How do you grip a surface where greasy side chains sit right beside charged ones? A binder has to cover the hydrocarbon while leaving each charge either a partner or access to water. That is the problem at this site on a type II toxin-antitoxin system RelE/ParE family toxin from Euryarchaeota.

Here is the target: MGFRVEVHPRVVKAMKSLPPAHYERIHTLLKVLREEPVPAGIYDVKKLKGTGDLALYRVRAGEYRLIYAVDWKRDLVRVLRLESRGRAYK

And here is our starting nanobody: DVQLVESGGGLVQAGGSLRLSCAASGFTFKGFSMYWGRQAPGKGREWVSGITRRADYTAYASSVKGRFTISRDNAKNTLYLQMNNLKPEDTALYYCAKFKPGPADSDSIDGLYYWGQGTQVTVSS

Folding the sequences together gives this model.
């Protein structure tokens, strides 16, 4: 039991530019998503939309929000966007 | 079958402490994150705290941070919640929870979890 986590190249790029502590925060979240794609008891998670087999979620990790899709049929998490509150100010 | 059995609740005065336990069986406990939730009378269930399988990350609701400590003993298949400086607003039925694999039958996030029966915590002023 576990999920494959595919991270969009733009998210990988954004993560590489983070301070080490912030990178570790996101990396920890990605590790959690491999075991539990909707970790609502650890993180602030909101379902954005989707059907039963494919659903879109937002999870908050500190000042960051990770937007990802869960494909329940394939046991796959696709990490689509990484947003920050600093960018939201702009 | 997954079983989660909470214990350690009771009546306590404000400012007091309690330690809750959750005995888990029917799954490989050390392979899963574990959680505490609570439900006050007439309110929806809320998340209280969570802990990753290796206990390398913990999280708390803002209302309990600094007062509650989640822990786990993977050798004993047991989850704990140390609750200090209890307040009347902490009065609730406390549940432990574990992720339920597969698509939820409902749109509710709660439907993605197994929940125990709960243990009552009542804090008198």
């Amino acid at each position: 039991m576990g999920f494959r986590v595919e991270v969009h190249p733009r998210v990988v790029k954004a993560m590489k530019s983070l301070p080490p502590a912030h990178y570790e925060r996101i990396h920890t979240l990605l590790k959690v998503l491999r075991e539990e794609p909707v970790p609502a008891g650890i993180y602030d998670v909101k379902k954005l939309k989707g059907t039963g087999d494919l659903a879109l979620y937002r999870v908050r990790a500190g000042e960051y929000r990770l937007i990802y899709a869960v494909d329940w049929k394939r046991d796959l998490v696709r990490v689509l966007r990484l947003e920050s509150r600093g960018r939201a100010y702009k | 079958d997954v079983q989660l059995v909470e214990s350690g609740g009771g009546l306590v005065q404000a400012g007091g402490s309690l330690r809750l336990s959750c005995a888990a069986s029917g799954f490989t406990f050390k392979g899963f994150s574990m959680y505490w939730g609570r439900q006050a009378p007439g309110k929806g269930r809320e998340w209280v705290s969570g802990i990753t399988r290796r206990a390398d990350y913990t999280a708390y609701a803002s209302s309990v941070k600094g007062r509650f400590t989640i822990s786990r003993d993977n050798a004993k298949n047991t989850l704990y919640l140390q609750m200090n400086n209890l307040k009347p607003e902490d009065t609730a039925l406390y549940y432990c929870a574990k992720f339920k694999p597969g698509p939820a039958d409902s749109d509710s996030i709660d439907g993605l979890y197994y929940w125990g029966q709960g243990t009552q915590v009542t804090v008198s002023s």

Numbering runs sequentially along each chain, without an antibody scheme. Nobody has measured binding here, and every structure and outcome we discuss is a computer prediction.

The site centres on a target loop running from E36 to Y43. The binder's Y35 and Y113 hydrogen-bond to E36, its framework W47 lies against A40 and G41, and its CDR3 reaches target V38, V45 and W72. We build each candidate on the running best and compare the two.

## Candidate 1: T52->S and P103->G

We begin with T52->S in CDR2 and P103->G in CDR3, and predicted affinity falls. Binder T52 grazes target V32 and I42, while P103 rests on target W72. The variant cannot be placed reliably, so we cannot say which smaller residue is responsible. We keep the starting design.

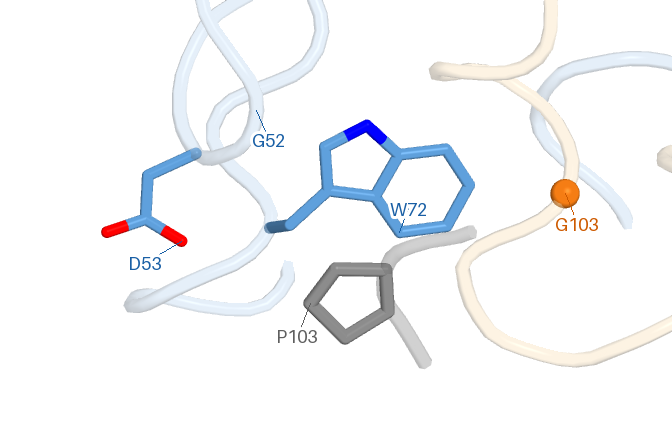
P103->G is overlaid on the earlier pose near target G52, D53 and W72, with the old side chain gray, the new orange and target residues blue. The close-ups each come from a single predicted structure, whose polar contacts are dashed; the text counts only contacts that most of the models share.

## Candidate 2: P101->R

With P101->R in CDR3, computed binding goes up. The proline has no lasting contact with the target, and the arginine only brushes target W72. So light a touch hardly explains the gain, though removing proline may let the loop settle differently. This becomes the running best.

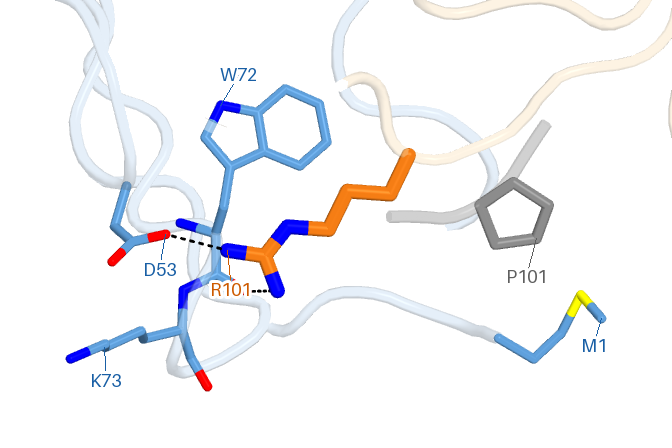
P101->R is shown with target M1, D53, W72 and K73.

## Candidate 3: R54->D and F99->L

Pairing R54->D in CDR2 with F99->L in CDR3 is strongly disfavored by the calculation. R54 has no regular partner, but the F99 ring lies against target E36, P37 and W72. Losing that broad face is a plausible cause, although the changes come together and yield no dependable structure. We take neither.

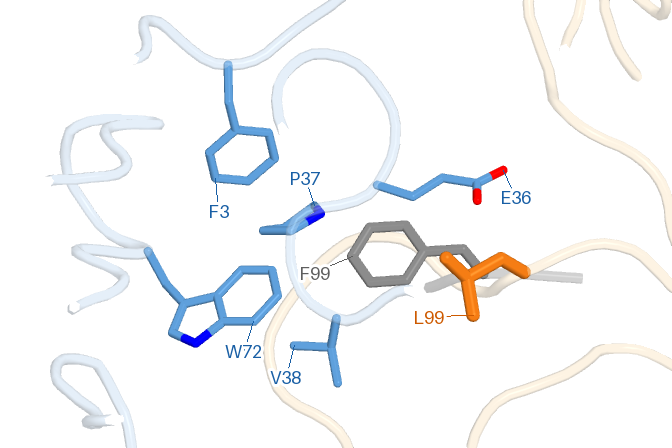
F99->L appears among target F3, E36, P37, V38 and W72.

## Candidate 4: P103->G

Now P103->G comes alone, and predicted affinity is about unchanged. In the running best, this proline no longer holds a steady contact, and glycine merely skims target W72. The proline seems dispensable in this setting, but the running best stays as it is.

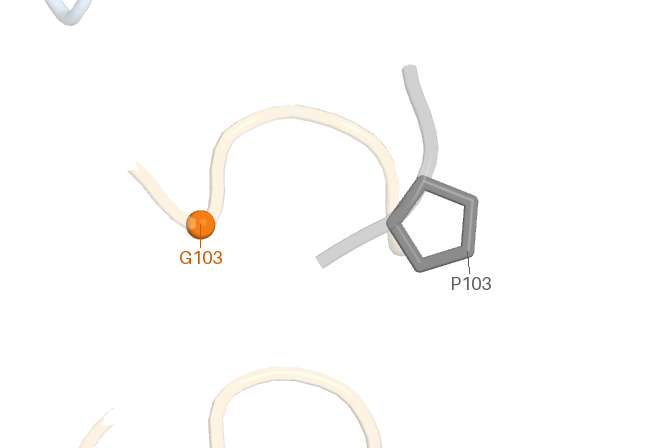
P103->G is shown with the old binder laid onto the new pose and no target residue near enough to draw.

## Candidate 5: S33->F

With S33->F in CDR1, the nanobody is predicted to bind much more tightly. Serine scarcely reaches target E35 and E36. Phenylalanine packs against both, as well as V32 and I42, and its backbone hydrogen-bonds to E36.

Why would a ring suit glutamates? Their charge sits at the tip of a hydrocarbon stem. Together with valine and isoleucine, those stems probably form a nonpolar shelf that serine is too small to cover. We carry F33 forward.

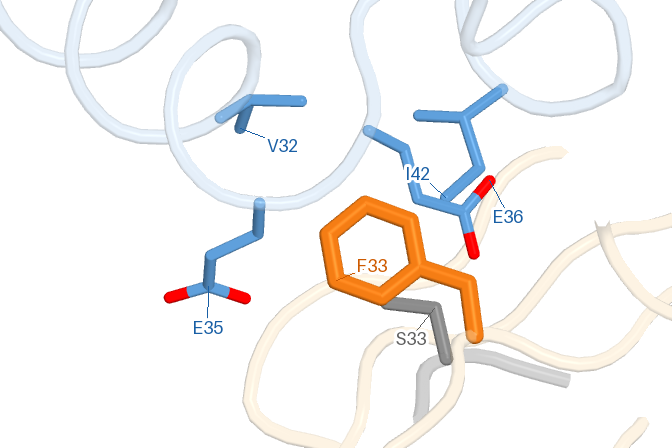
S33->F faces target V32, E35, E36 and I42.

## Candidate 6: G50->S

Next is G50->S in CDR2, and computed binding goes down sharply. Either residue makes only glancing contact with target G41 and I42. Elsewhere, though, binder Y35 and A59 lose target I42 and F33 loses V32, while binder L112 picks up the target's Y57. Even a small side chain here may disturb how its neighbours sit. Glycine stays.

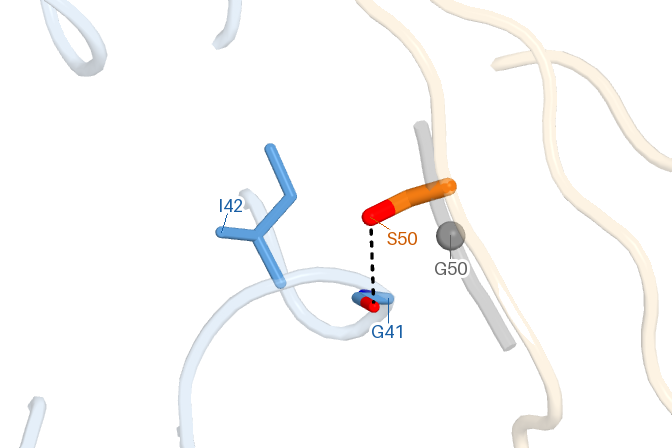
G50->S sits beside target G41 and I42.

## Candidate 7: I109->T

The CDR3 change I109->T comes out behind in the prediction. Isoleucine spans target V38, V45 and K46; threonine rests on A40 instead, and binder L112 loses target W72. A shorter, more polar side chain is presumably a poorer match for this valine-lined patch. We retain isoleucine.

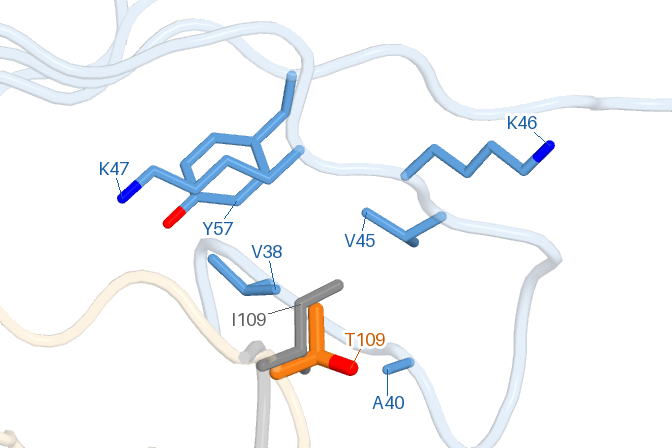
I109->T is drawn with target V38, A40, V45, K46, K47 and Y57.

## Candidate 8: F33->K and L112->D

When F33->K joins L112->D in CDR3, predicted affinity falls steeply. F33 covers the shelf between target V32 and I42, and L112 leans on target V38 and W72. The variant has no trustworthy pose. Burying a charge at either spot could be costly, but we cannot divide the blame, and both changes are dropped.

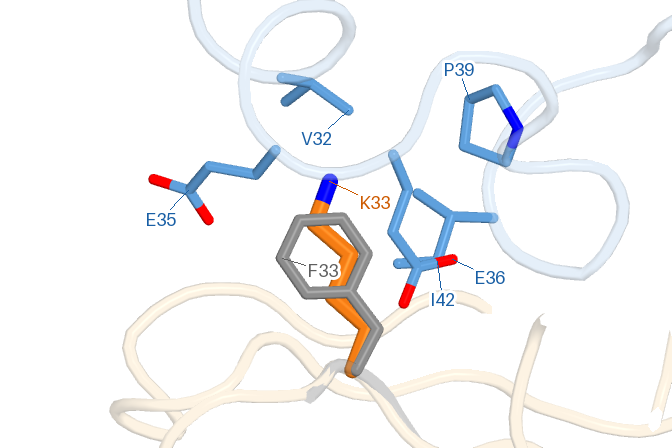
F33->K is overlaid on the earlier pose beside target V32, E35, E36, P39 and I42.

## Candidate 9: F33->A and P103->G

The combination of F33->A and P103->G is predicted to bind more weakly. Alanine gives up the ring's packing and only grazes target E36. G103 loses a faint touch on target W72, which binder A104 now meets and L112 leaves. Since P103->G alone made little difference earlier, the missing ring is the likelier cause. The running best stands.

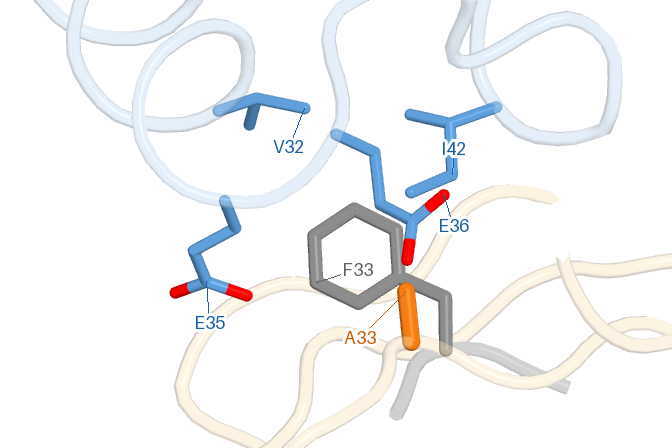
F33->A is seen against target V32, E35, E36 and I42.

## Candidate 10: K100->R and P103->G

Within CDR3, K100->R together with P103->G comes out ahead in the prediction. Neither lysine nor arginine at 100 holds on to the target, and position 103 brushes target W72 before and after. These contacts do not explain the gain. We credit the pair and carry both forward.

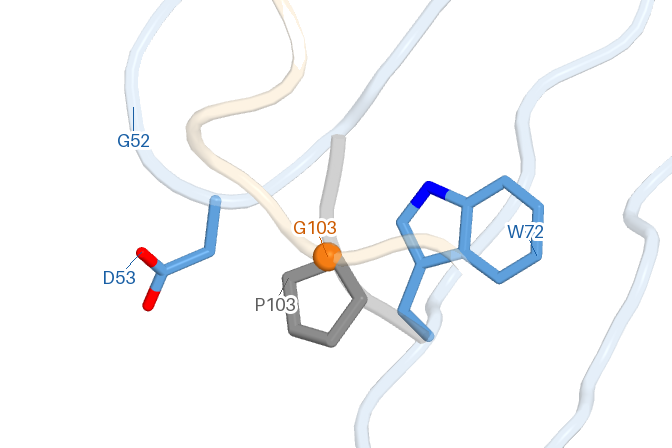
P103->G is shown near target G52, D53 and W72.

## Candidate 11: F33->Q and R101->L

With F33->Q and R101->L, computed binding goes far down. In our new running best, R101 forms a salt bridge with target D75, which leucine cannot make. Glutamine, meanwhile, puts a polar amide where the ring covers target V32 and I42. Either loss could matter, and there is no reliable pose to consult. We keep neither change.

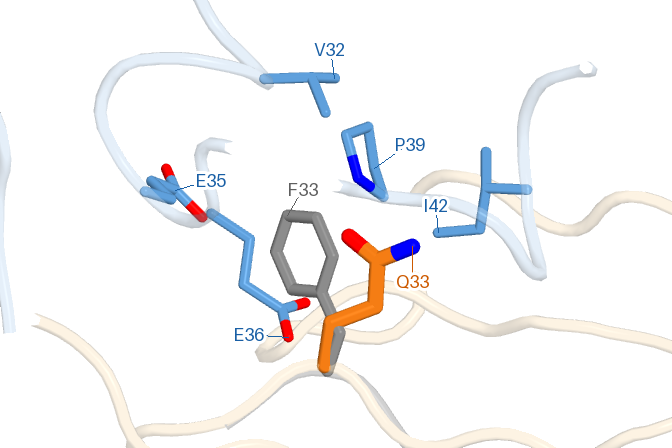
F33->Q is laid onto the earlier pose, with target V32, E35, E36, P39 and I42.

## Candidate 12: Y35->L and I109->V

Combining Y35->L in CDR1 with I109->V lands far behind in the prediction. Y35 hydrogen-bonds to target E36 while packing against G41 and I42, and leucine has no hydroxyl for that bond. Valine shortens a side chain that reaches target V38, V45, K46 and K47. With the variant's placement uncertain, both remain suspects, and both are set aside.

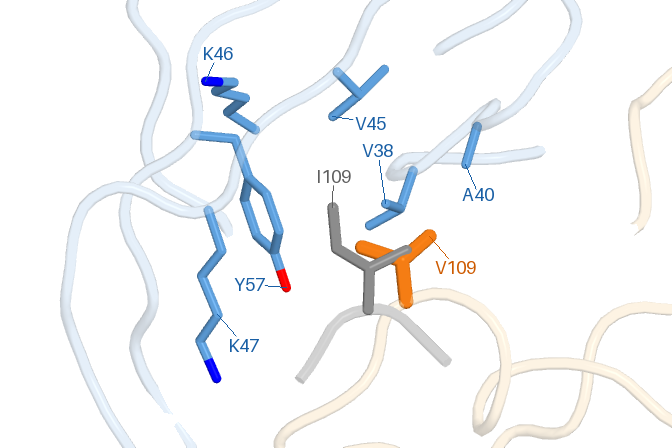
I109->V appears with target V38, A40, V45, K46, K47 and Y57.

## Candidate 13: F33->R and I51->M

A candidate carrying F33->R and the CDR2 change I51->M is predicted to bind far more weakly. You might expect arginine to pair with target E35 or E36, yet no convincing pose emerges. I51 only skims target I42, so I suspect the loss of the ring's packing, though this pair cannot prove it. We leave both behind.

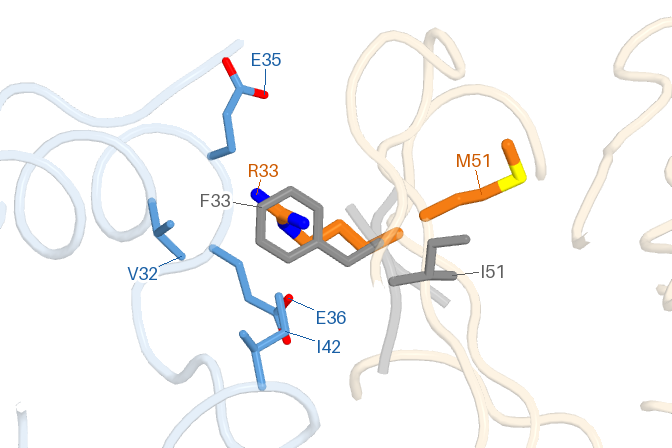
F33->R and I51->M are drawn with target V32, E35, E36 and I42.

## Candidate 14: F33->L and F99->V

Take F33->L with F99->V, and predicted affinity falls. Leucine keeps target E35, E36 and I42 but misses V32. Valine keeps E36 but gives up M1, P37 and W72. The binder's Y57 gains target T28, while the R101 salt bridge to D75 disappears. Both replacements are hydrophobic, which suggests that reach and shape matter too. Both rings stay.

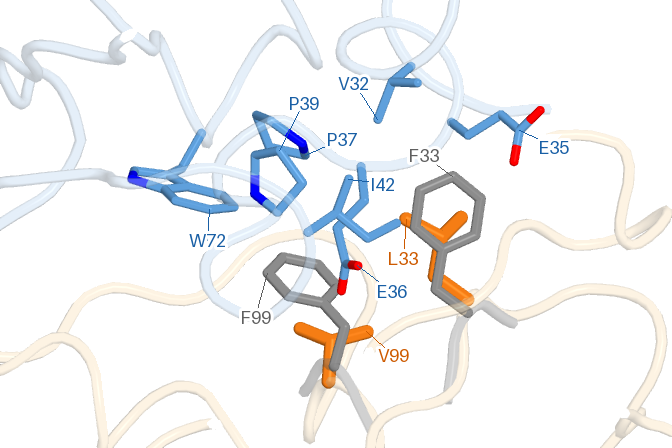
F33->L and F99->V are shown among target V32, E35, E36, P37, I42 and W72.

## Candidate 15: I51->L

The single change I51->L leaves computed binding roughly level. Leucine, like isoleucine, makes only marginal contact with target I42, so moving the branch of this side chain probably alters little at the interface. We stay with isoleucine.

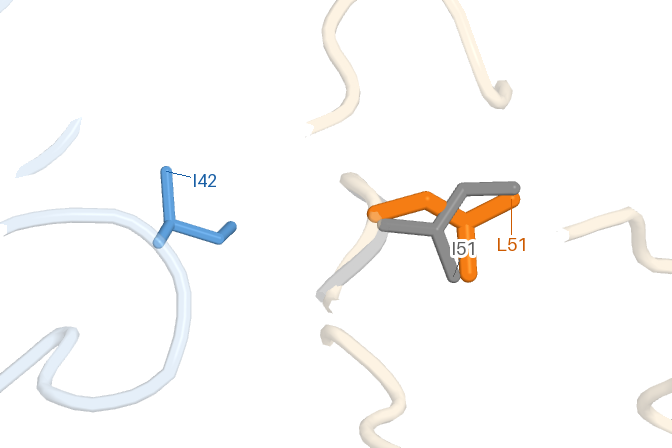
I51->L lies near target I42.

## Candidate 16: F33->P and G102->R

F33->P, accompanied by G102->R in CDR3, is disfavored by the calculation. Proline holds target E35 and E36 but loses V32 and I42, and R102 lacks even glycine's light touch on W72.

Binder T52 and R53 gain contacts with target E35, but binder D56 also comes close, bringing like charges together. Binder F32 and F99 lose target M1, and S106 loses its backbone hydrogen bond to target K47. Lost packing and repulsion may both contribute, and we adopt neither change.

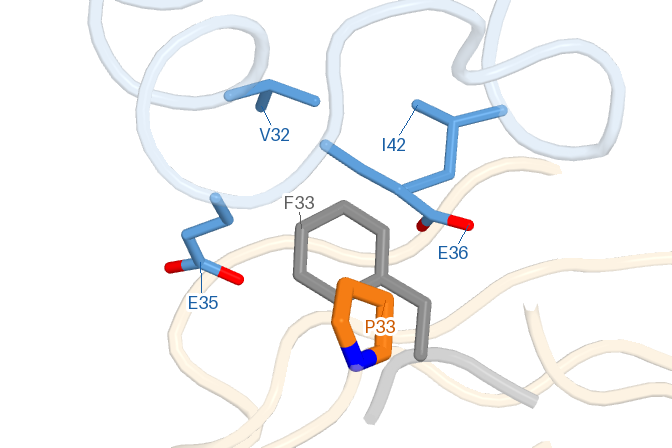
F33->P is viewed with target V32, E35, E36 and I42.

## Candidate 17: F32->W and G50->A

With F32->W in CDR1 and G50->A, predicted affinity falls a long way. F32 rests on target M1, whereas tryptophan finds no stable partner, and F99 loses M1 too. Alanine now presses on target I42, but binder Y35 and Y57 come off it, while I109 gains the target's Y57. This echoes G50->S and suggests crowding, although tryptophan may share the blame. Neither is kept.

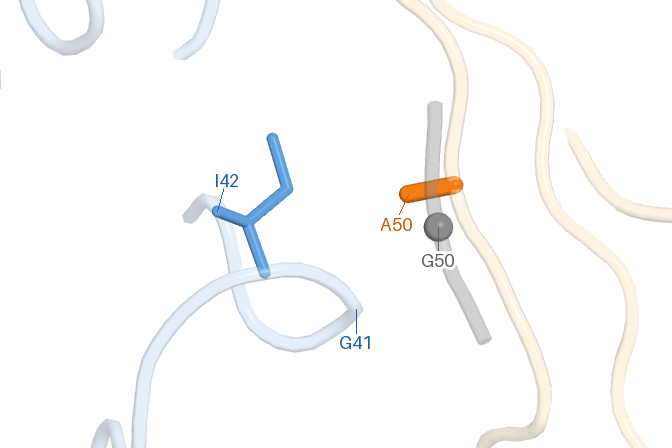
G50->A is shown next to target G41 and I42.

## What this target asks of a binder

The overall best is candidate 10, carrying S33->F, K100->R, P101->R and P103->G. It comes out far ahead of the start in the prediction, with moderate confidence in its modelled interface.

Here is its sequence: DVQLVESGGGLVQAGGSLRLSCAASGFTFKGFFMYWGRQAPGKGREWVSGITRRADYTAYASSVKGRFTISRDNAKNTLYLQMNNLKPEDTALYYCAKFRRGGADSDSIDGLYYWGQGTQVTVSS

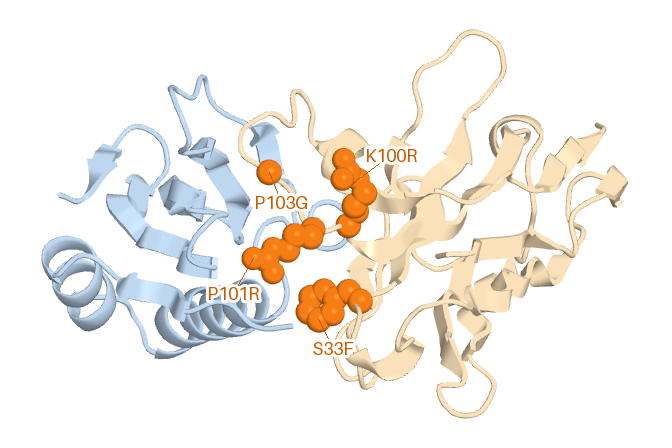
The whole complex shows the target in pale blue and the binder in pale orange, with side chains that differ from the start as orange spheres.

The predictions most clearly favor phenylalanine at binder position 33, spanning target V32, E35, E36 and I42. They also favor a long hydrophobic side chain at 109, against target V38 and V45, and glycine at 50, apparently to leave room around target I42.

Paired changes give more tentative support to keeping binder F99 and L112 against target W72, and Y35 bonded to target E36. Arginine is favored over proline at 101 and ends up paired with target D75, while R100 and G103 are favored together for no evident reason. Binder W47 and Y113 hold the target loop around A40, and R53 pairs with target E35, but these are never varied.

What the calculation disfavors are candidates that shrink the rings, put polar or charged groups on the nonpolar patches, or add bulk at position 50. On these predictions, the target wants close-fitting nonpolar cover, even beside its glutamates, with polar partners placed where they can reach the charged tips.